The starting design is a nanobody modelled against a class I cytochrome c from Pseudomonadota. It lies side-on to the target, using framework residues as well as its CDR loops. Nothing here has been tested in the laboratory: both the structures and the effects on binding are computed.

Target sequence: MKLLTTLFLAGGLMTASFAYAAPDADAAQALLKKSNCTKCHSVDKKKDGPAYKEVAKKYKGKADAEAKLLTHITTGPMIEIDGVKEEHSKVKSSDVAEQKNLVQWILSL

Starting binder sequence: EVQLVESGGGLVQPGGSLTLSCAASGSIINNFALAWYRQAPGKKRELVAGINSRDSTAYMDSVKGRFTISRDNAKNSVYLQMNSLRAEDTAVYYCTALDARGRGIDPTLYWGQGTLVTVSS

Residues are numbered sequentially along each chain, without an antibody numbering scheme. Binder residues Y37, L47, L98, L109 and W111 line a target helix, touching A67, K68, T71, H72 and T74, and A33 in CDR1 sits at its end. CDR2 reaches target M78, E87 and K90, the middle of CDR3 lies across target K58 and Y59, and framework residues R45, M60, D61 and K64 meet the target between S94 and K100. Each design below is made from the best one so far, the incumbent, and compared with it. Edits carry forward only when a design becomes the new incumbent.

The first design carries T57N in CDR2, where the threonine hydrogen-bonds to target K90 through its backbone. Predicted affinity is essentially unchanged. The asparagine keeps the same bond, which probably depends little on the side chain.

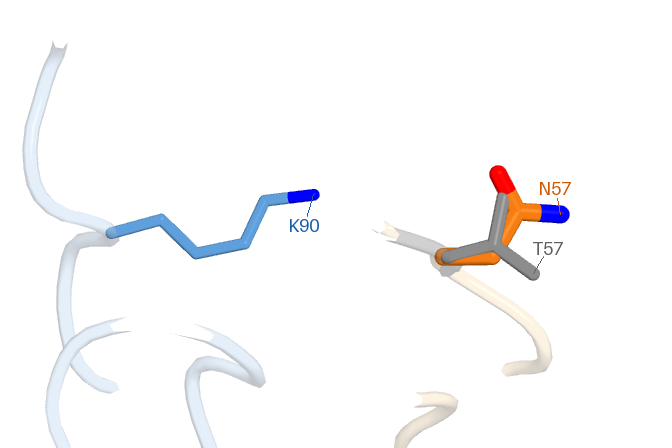
T57N beside target K90, with the old side chain in gray, the new one in orange and the target in blue. Each close-up shows one of several predicted models, with close polar atoms joined by dashes; only those that persist from model to model count as bonds in the text.

The next design combines A33L and S53T. Binder A33 rests against target T75 and P77, while S53 only grazes target M78. The modelled interface deteriorates sharply, and the binder can no longer be placed reliably. Leucine may be too large for the space the alanine fills, although the two edits cannot be separated here.

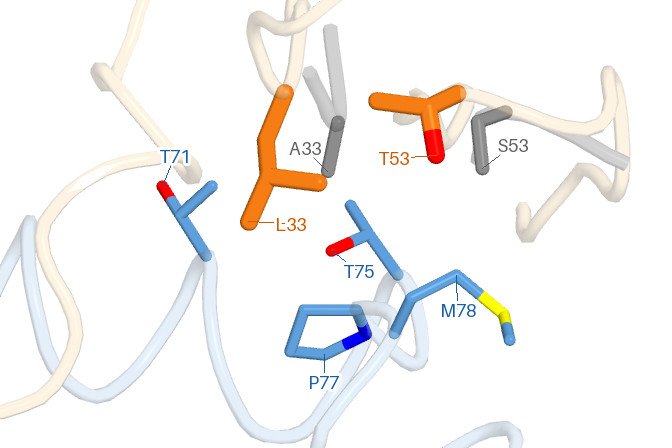
A33L and S53T with target T71, T75, P77 and M78.

I105M changes a CDR3 residue that lies against target P50, V55 and K58 and makes a backbone hydrogen bond to Y59. This design is predicted to bind more tightly and becomes the incumbent. Methionine retains P50, K58 and the bond to Y59, and touches E54 in place of V55. Its flexible, unbranched chain may follow this partly nonpolar surface better than isoleucine does.

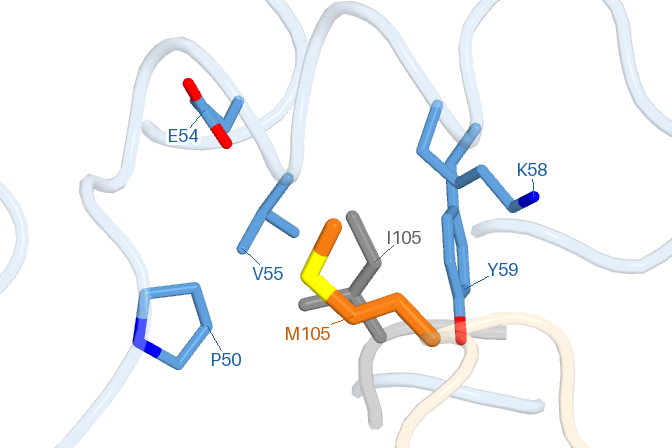
I105M among target P50, E54, V55, K58 and Y59.

R103L replaces a CDR3 arginine whose positive charge lies near that of target K46. The modelled interface neither improves nor deteriorates, so R103 stays. Leucine removes the like-charge pairing and rests on target I81, but these changes apparently bring little net benefit.

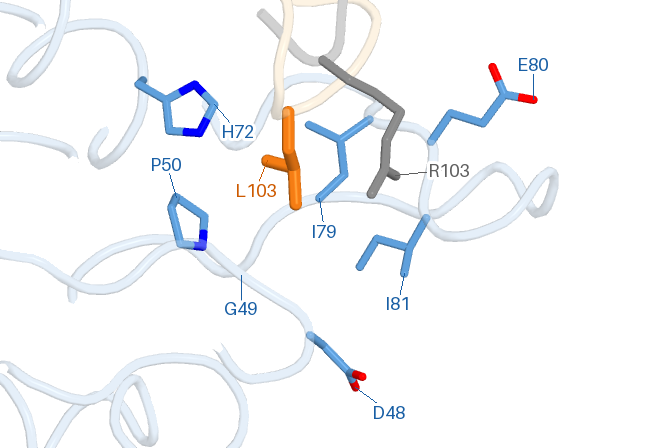
R103L with target residues including P50, I79, E80 and I81.

A33Q puts a longer, polar side chain where the binder's alanine meets target T75 and P77. Predicted affinity falls steeply, and no dependable binding arrangement emerges. With only this edit present, the loss belongs to position 33. The likely reason is that the binder approaches too closely here to fit much more than a methyl group.

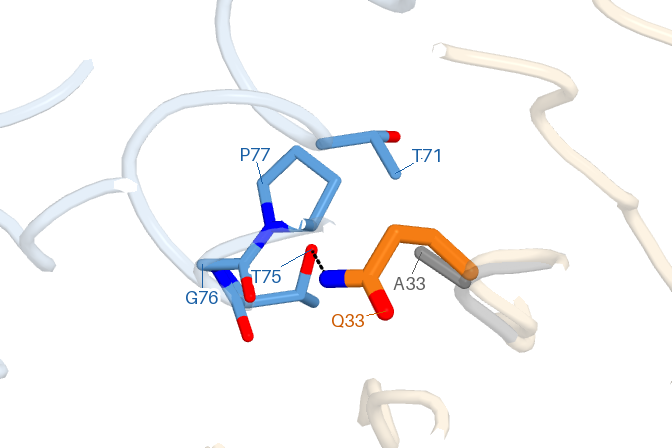
A33Q beside target T71, T75, G76 and P77.

T57W and A100W come together, at the binder threonine whose backbone bonds to target K90 and at a CDR3 alanine that touches target P77. The design is predicted to bind much more weakly. W57 keeps the backbone bond, W100 lies against target H72 and I79 instead of P77, and binder M60 gains target Q99. A bulky ring may strain the fit at either site, but the contacts do not show which is responsible.

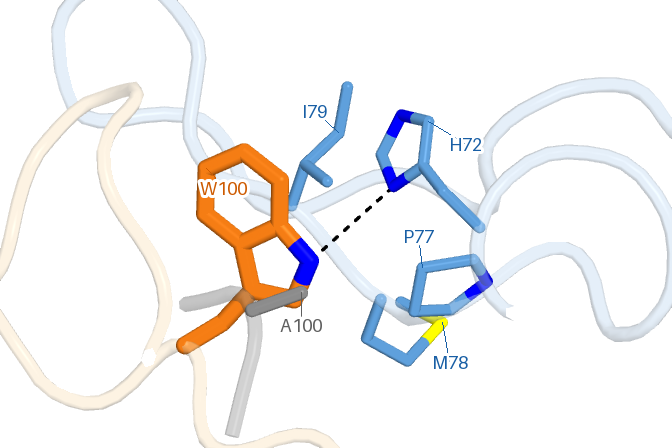
A100W with target H72, P77, M78 and I79.

Another design pairs A33N, at the contact with target T75 and P77, with A58H, at a CDR2 residue just within reach of target T74 and K90. Predicted affinity falls by a wide margin, and the binder's position becomes uncertain. H58 may contribute, but leucine, glutamine and asparagine at position 33 all accompany the same result, which suggests that size matters there more than polarity.

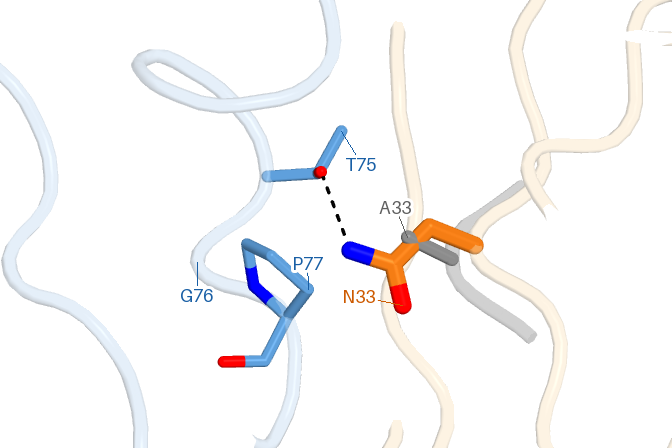
A33N next to target T75, G76 and P77.

G104S adds a side chain to a CDR3 glycine that has no consistent contact with the target. The modelled interface deteriorates. Serine finds no partner either, and although binder D106 now touches target Y59, the contacts do not explain the loss. Glycine may allow a backbone turn that helps position the neighboring M105.

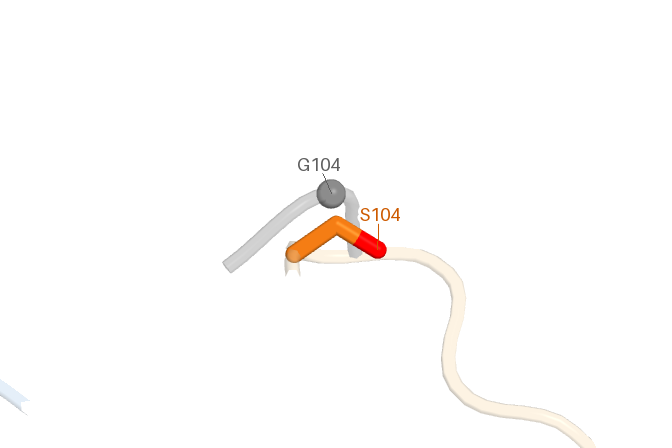
G104S in the binder, with no target residue near enough to be drawn.

A100H and P107I both alter CDR3, where A100 touches target P77 and the backbone of P107 hydrogen-bonds to target K68. Predicted affinity rises, and both edits join M105 in the incumbent. H100 lies against target I79. I107 keeps the bond to K68, adds a backbone bond to target Y59 and fits against K68 and H72. Nearby, binder D106 trades its salt bridges with target K62 and K68 for one with K58. Replacing proline frees a backbone NH and loosens the loop, which plausibly allows the closer fit, though neither edit is tested alone.

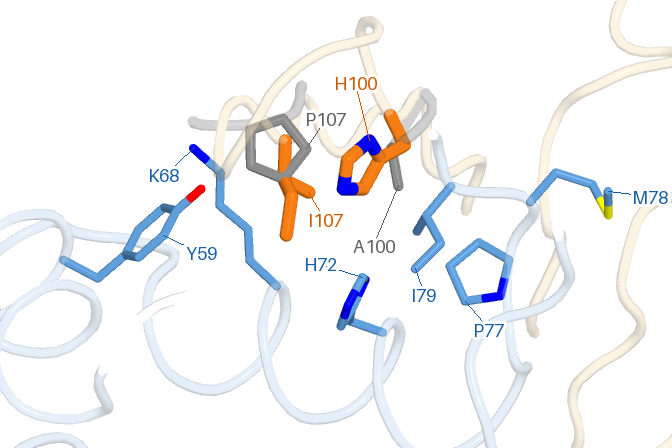
P107I and A100H with target Y59, K68, H72, P77, M78 and I79.

The next pair is R54K and I107E. Binder R54 lies along target M78 and E87, and I107 engages target Y59, K68 and H72. Predicted affinity holds about level, and the incumbent stands. K54 preserves the arginine's contacts, while E107 hydrogen-bonds to Y59 and H72 and keeps the backbone bond to K68. These polar contacts may offset losses elsewhere, including the salt bridge from binder D106 to target K58.

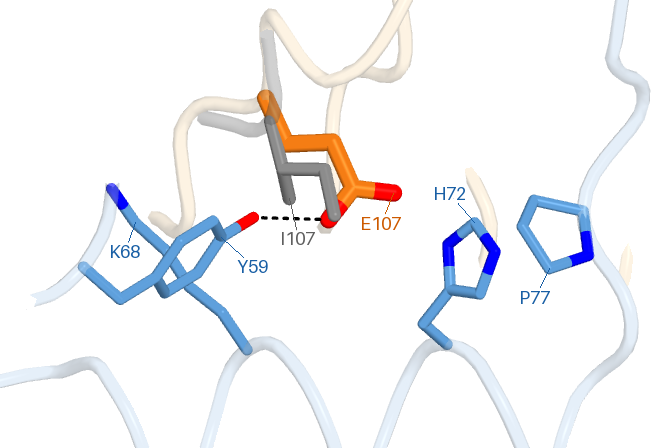
I107E with target Y59, K68, H72 and P77.

N52T and R54N both fall in CDR2. N52 hydrogen-bonds to the backbone of target T75 and G76 and also to E87, while R54 covers M78 and E87. The modelled interface deteriorates severely, leaving no trustworthy placement of the binder. Threonine probably cannot reproduce the bonds of the asparagine amide, but the shorter side chain at position 54 could also be responsible.

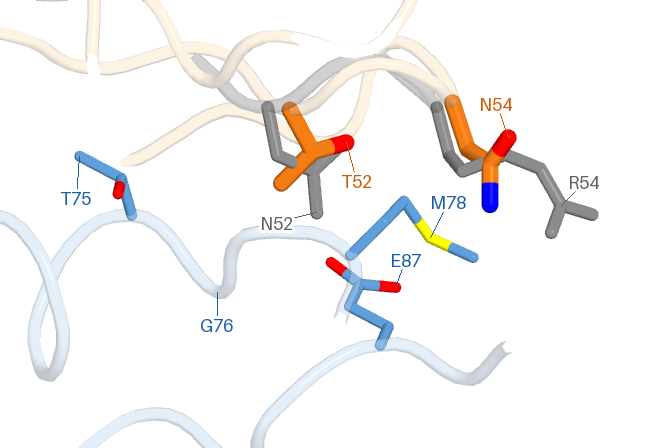
N52T and R54N near target T75, G76, M78 and E87.

T57Q is combined with L98N. Binder T57 supplies the backbone bond to target K90, and L98 in CDR3 nestles against target T71, H72 and P77. This design is predicted to bind far more weakly. Q57 keeps its bond, but N98 only skims the leucine's partners, and binder A33 and N52 both lose their contact with target T75. Since a similar amide at position 57 is tolerated, the loss of nonpolar bulk at 98 is the likelier cause.

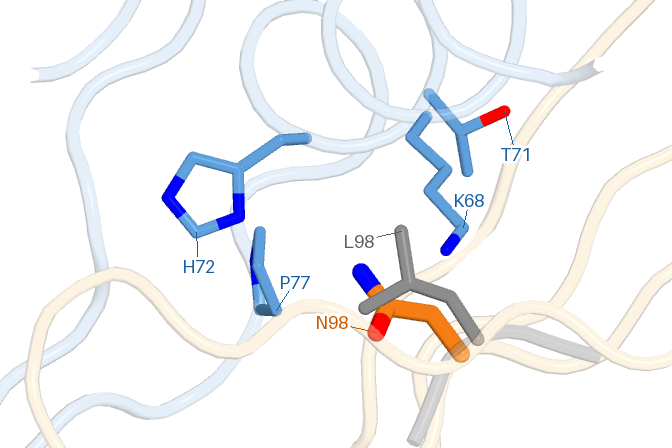
L98N with target K68, T71, H72 and P77.

I51V and A58V change CDR2 residues at the fringe of the interface, I51 near target T75 and A58 near T74 and K90. There is no clear shift in predicted affinity, and neither edit is kept. V51 remains marginal, while V58 settles against T74, a contact that seems to add little.

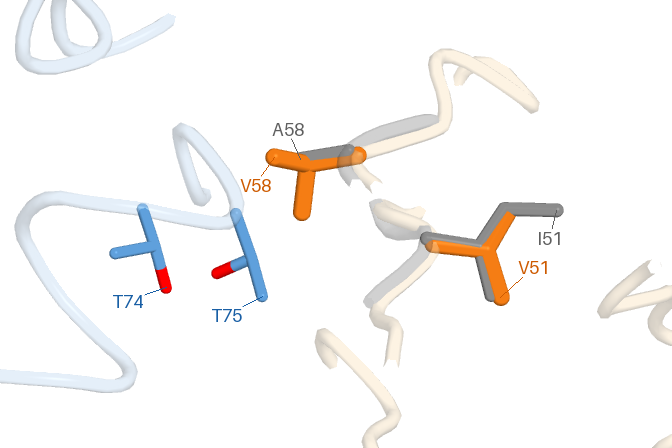
A58V and I51V beside target T74 and T75.

H100V and I107L follow, replacing the binder histidine on target I79 and the isoleucine held by target Y59, K68 and H72. The modelled interface improves, making this design the incumbent. V100 returns to target P77, and L107 keeps the backbone bonds while extending its side-chain contact to Y59. Binder R103 also gains target I81 and a salt bridge with D82, although some contacts lapse, such as that of binder L98 with P77. Both new side chains may suit the shape of this surface better, but their separate contributions are unknown.

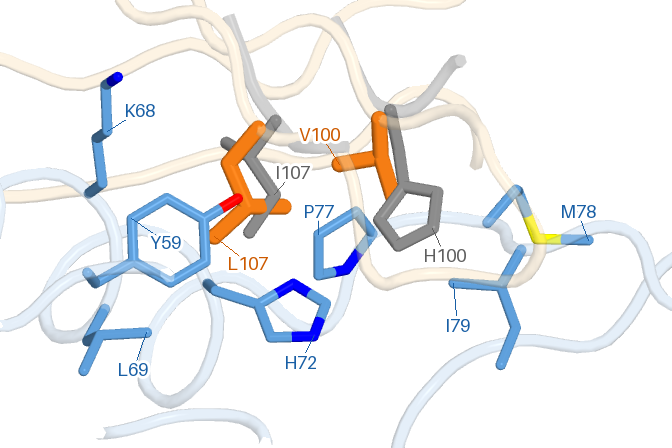
I107L and H100V with target residues including Y59, K68, H72, P77 and I79.

L98I and L107G alter two binder leucines, the first resting on target T71 and H72 and the second on Y59, K68 and H72. A large fall in predicted affinity follows. I98 makes only glancing contact, G107 retains just the backbone bond to K68, and binder A33 comes away from target T75 and P77. New bonds from binder G102 and R103 do not make up the difference. The leucines probably help seat the binder around H72, and reshaping one while removing the other would undermine that support.

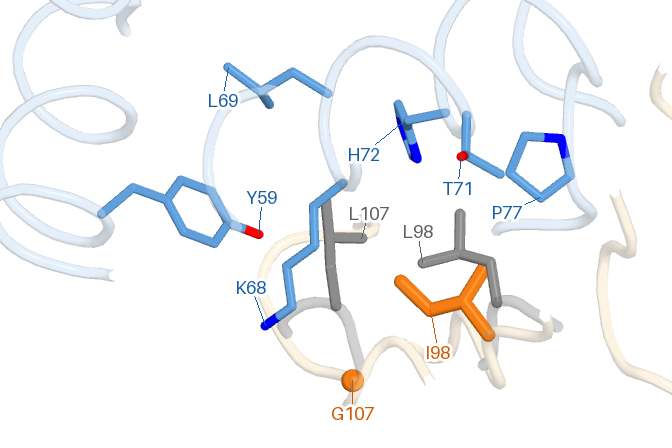
L107G and L98I with target residues including Y59, K68, T71 and H72.

V100Q exchanges the binder valine on target P77 for a longer, polar residue. The design is predicted to bind more weakly. Glutamine moves to target I79, binder A33 also loses P77, and binder D106 loses its salt bridge with target K58. A compact nonpolar residue seems better suited to covering P77. Histidine also reaches I79 in an earlier incumbent, but any cost there may be masked by the accompanying edit at 107.

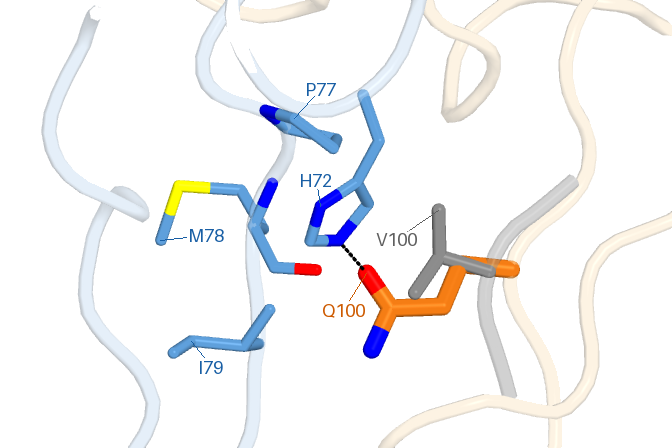
V100Q beside target H72, P77, M78 and I79.

A35H is paired with R103K. Binder A35 scarcely reaches target T71, while R103 touches target I81 and forms a salt bridge with D82, close to K46. Predicted affinity falls. K103 keeps the salt bridge but not the I81 contact. H35 presses against target T71 and T75 and bonds to T75, while binder Y37 loses its hydrogen bonds to target A67 and T71 and its contact with L70. The histidine may displace Y37 from its place on the helix, though the lysine could share in the loss.

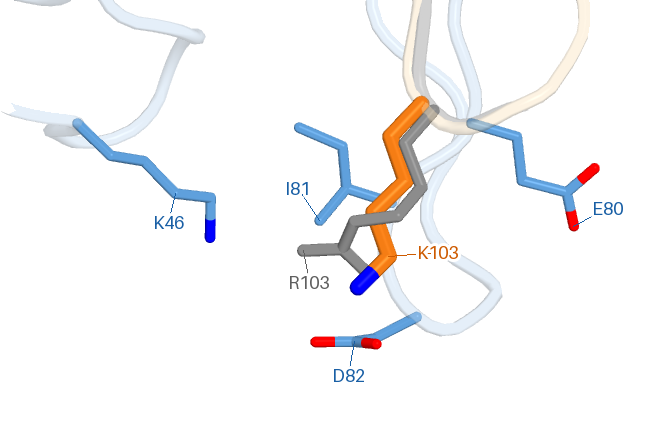
R103K with target K46, E80, I81 and D82.

A58E places a negative charge where the binder's alanine lightly brushes target T74 and K90. The design is predicted to bind about as tightly as the incumbent and is not carried forward. Glutamate forms a salt bridge with K90, but the backbone bond from binder T57 to that lysine disappears. One interaction appears simply to replace the other.

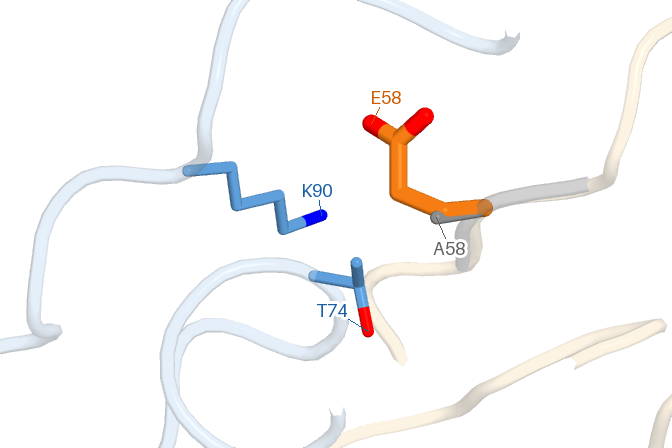
A58E next to target T74 and K90.

L107E replaces the binder leucine that lies against target Y59, K68 and H72 and bonds to the first two through its backbone. Predicted affinity is little changed, so leucine stays. As before, glutamate hydrogen-bonds to Y59 and H72, leans on H72 and keeps the backbone bond to K68. The site seems to accept polar bonds in exchange for nonpolar contact, as tyrosine and histidine can offer both.

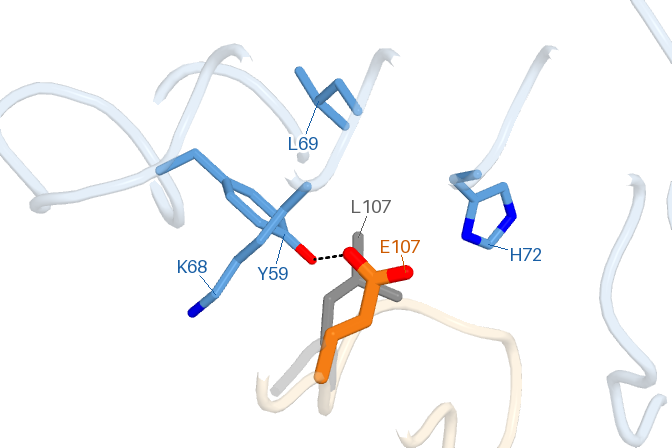
L107E with target Y59, K68, L69 and H72.

The best design overall is the incumbent formed by H100V and I107L, which differs from the start by A100V, I105M and P107L. It is predicted to bind far more tightly than the starting design, and its interface is modelled with confidence.

Final binder sequence: EVQLVESGGGLVQPGGSLTLSCAASGSIINNFALAWYRQAPGKKRELVAGINSRDSTAYMDSVKGRFTISRDNAKNSVYLQMNSLRAEDTAVYYCTALDVRGRGMDLTLYWGQGTLVTVSS

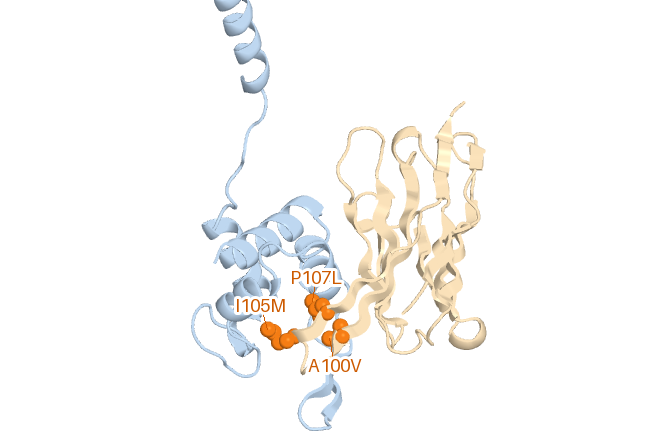
The final complex, with the target in pale blue, the binder in pale orange and the side chains changed by A100V, I105M and P107L as orange spheres.

Against this target, the predictions favor a CDR3 with medium-sized nonpolar side chains: leucine at 98 against target T71 and H72, a compact valine at 100 on P77, and methionine at 105 on P50 and V55. At binder position 107 they favor a side chain that reaches target Y59 and H72, with leucine and glutamate faring about equally. The favored designs also retain a small alanine at 33 against target T75 and P77, glycine at 104, the hydrogen bonds of binder Y37 to the helix, and those of binder N52 to target T75, G76 and E87. The evidence for Y37 is indirect, and that for N52 and L98 comes from paired edits.

There is more freedom at the edges, where binder K54, N57, V58 or E58, and L103 appear in designs with little change in predicted affinity, and an added contact or salt bridge is no guarantee of a gain. The predictions argue most clearly against enlarging A33, and also against serine at 104 and glutamine at 100. With the uncertainty that paired edits leave, they further disfavor altering N52 or L98, removing the side chain at 107, placing tryptophan at 57 and 100 together, and crowding Y37 with a large residue at 35.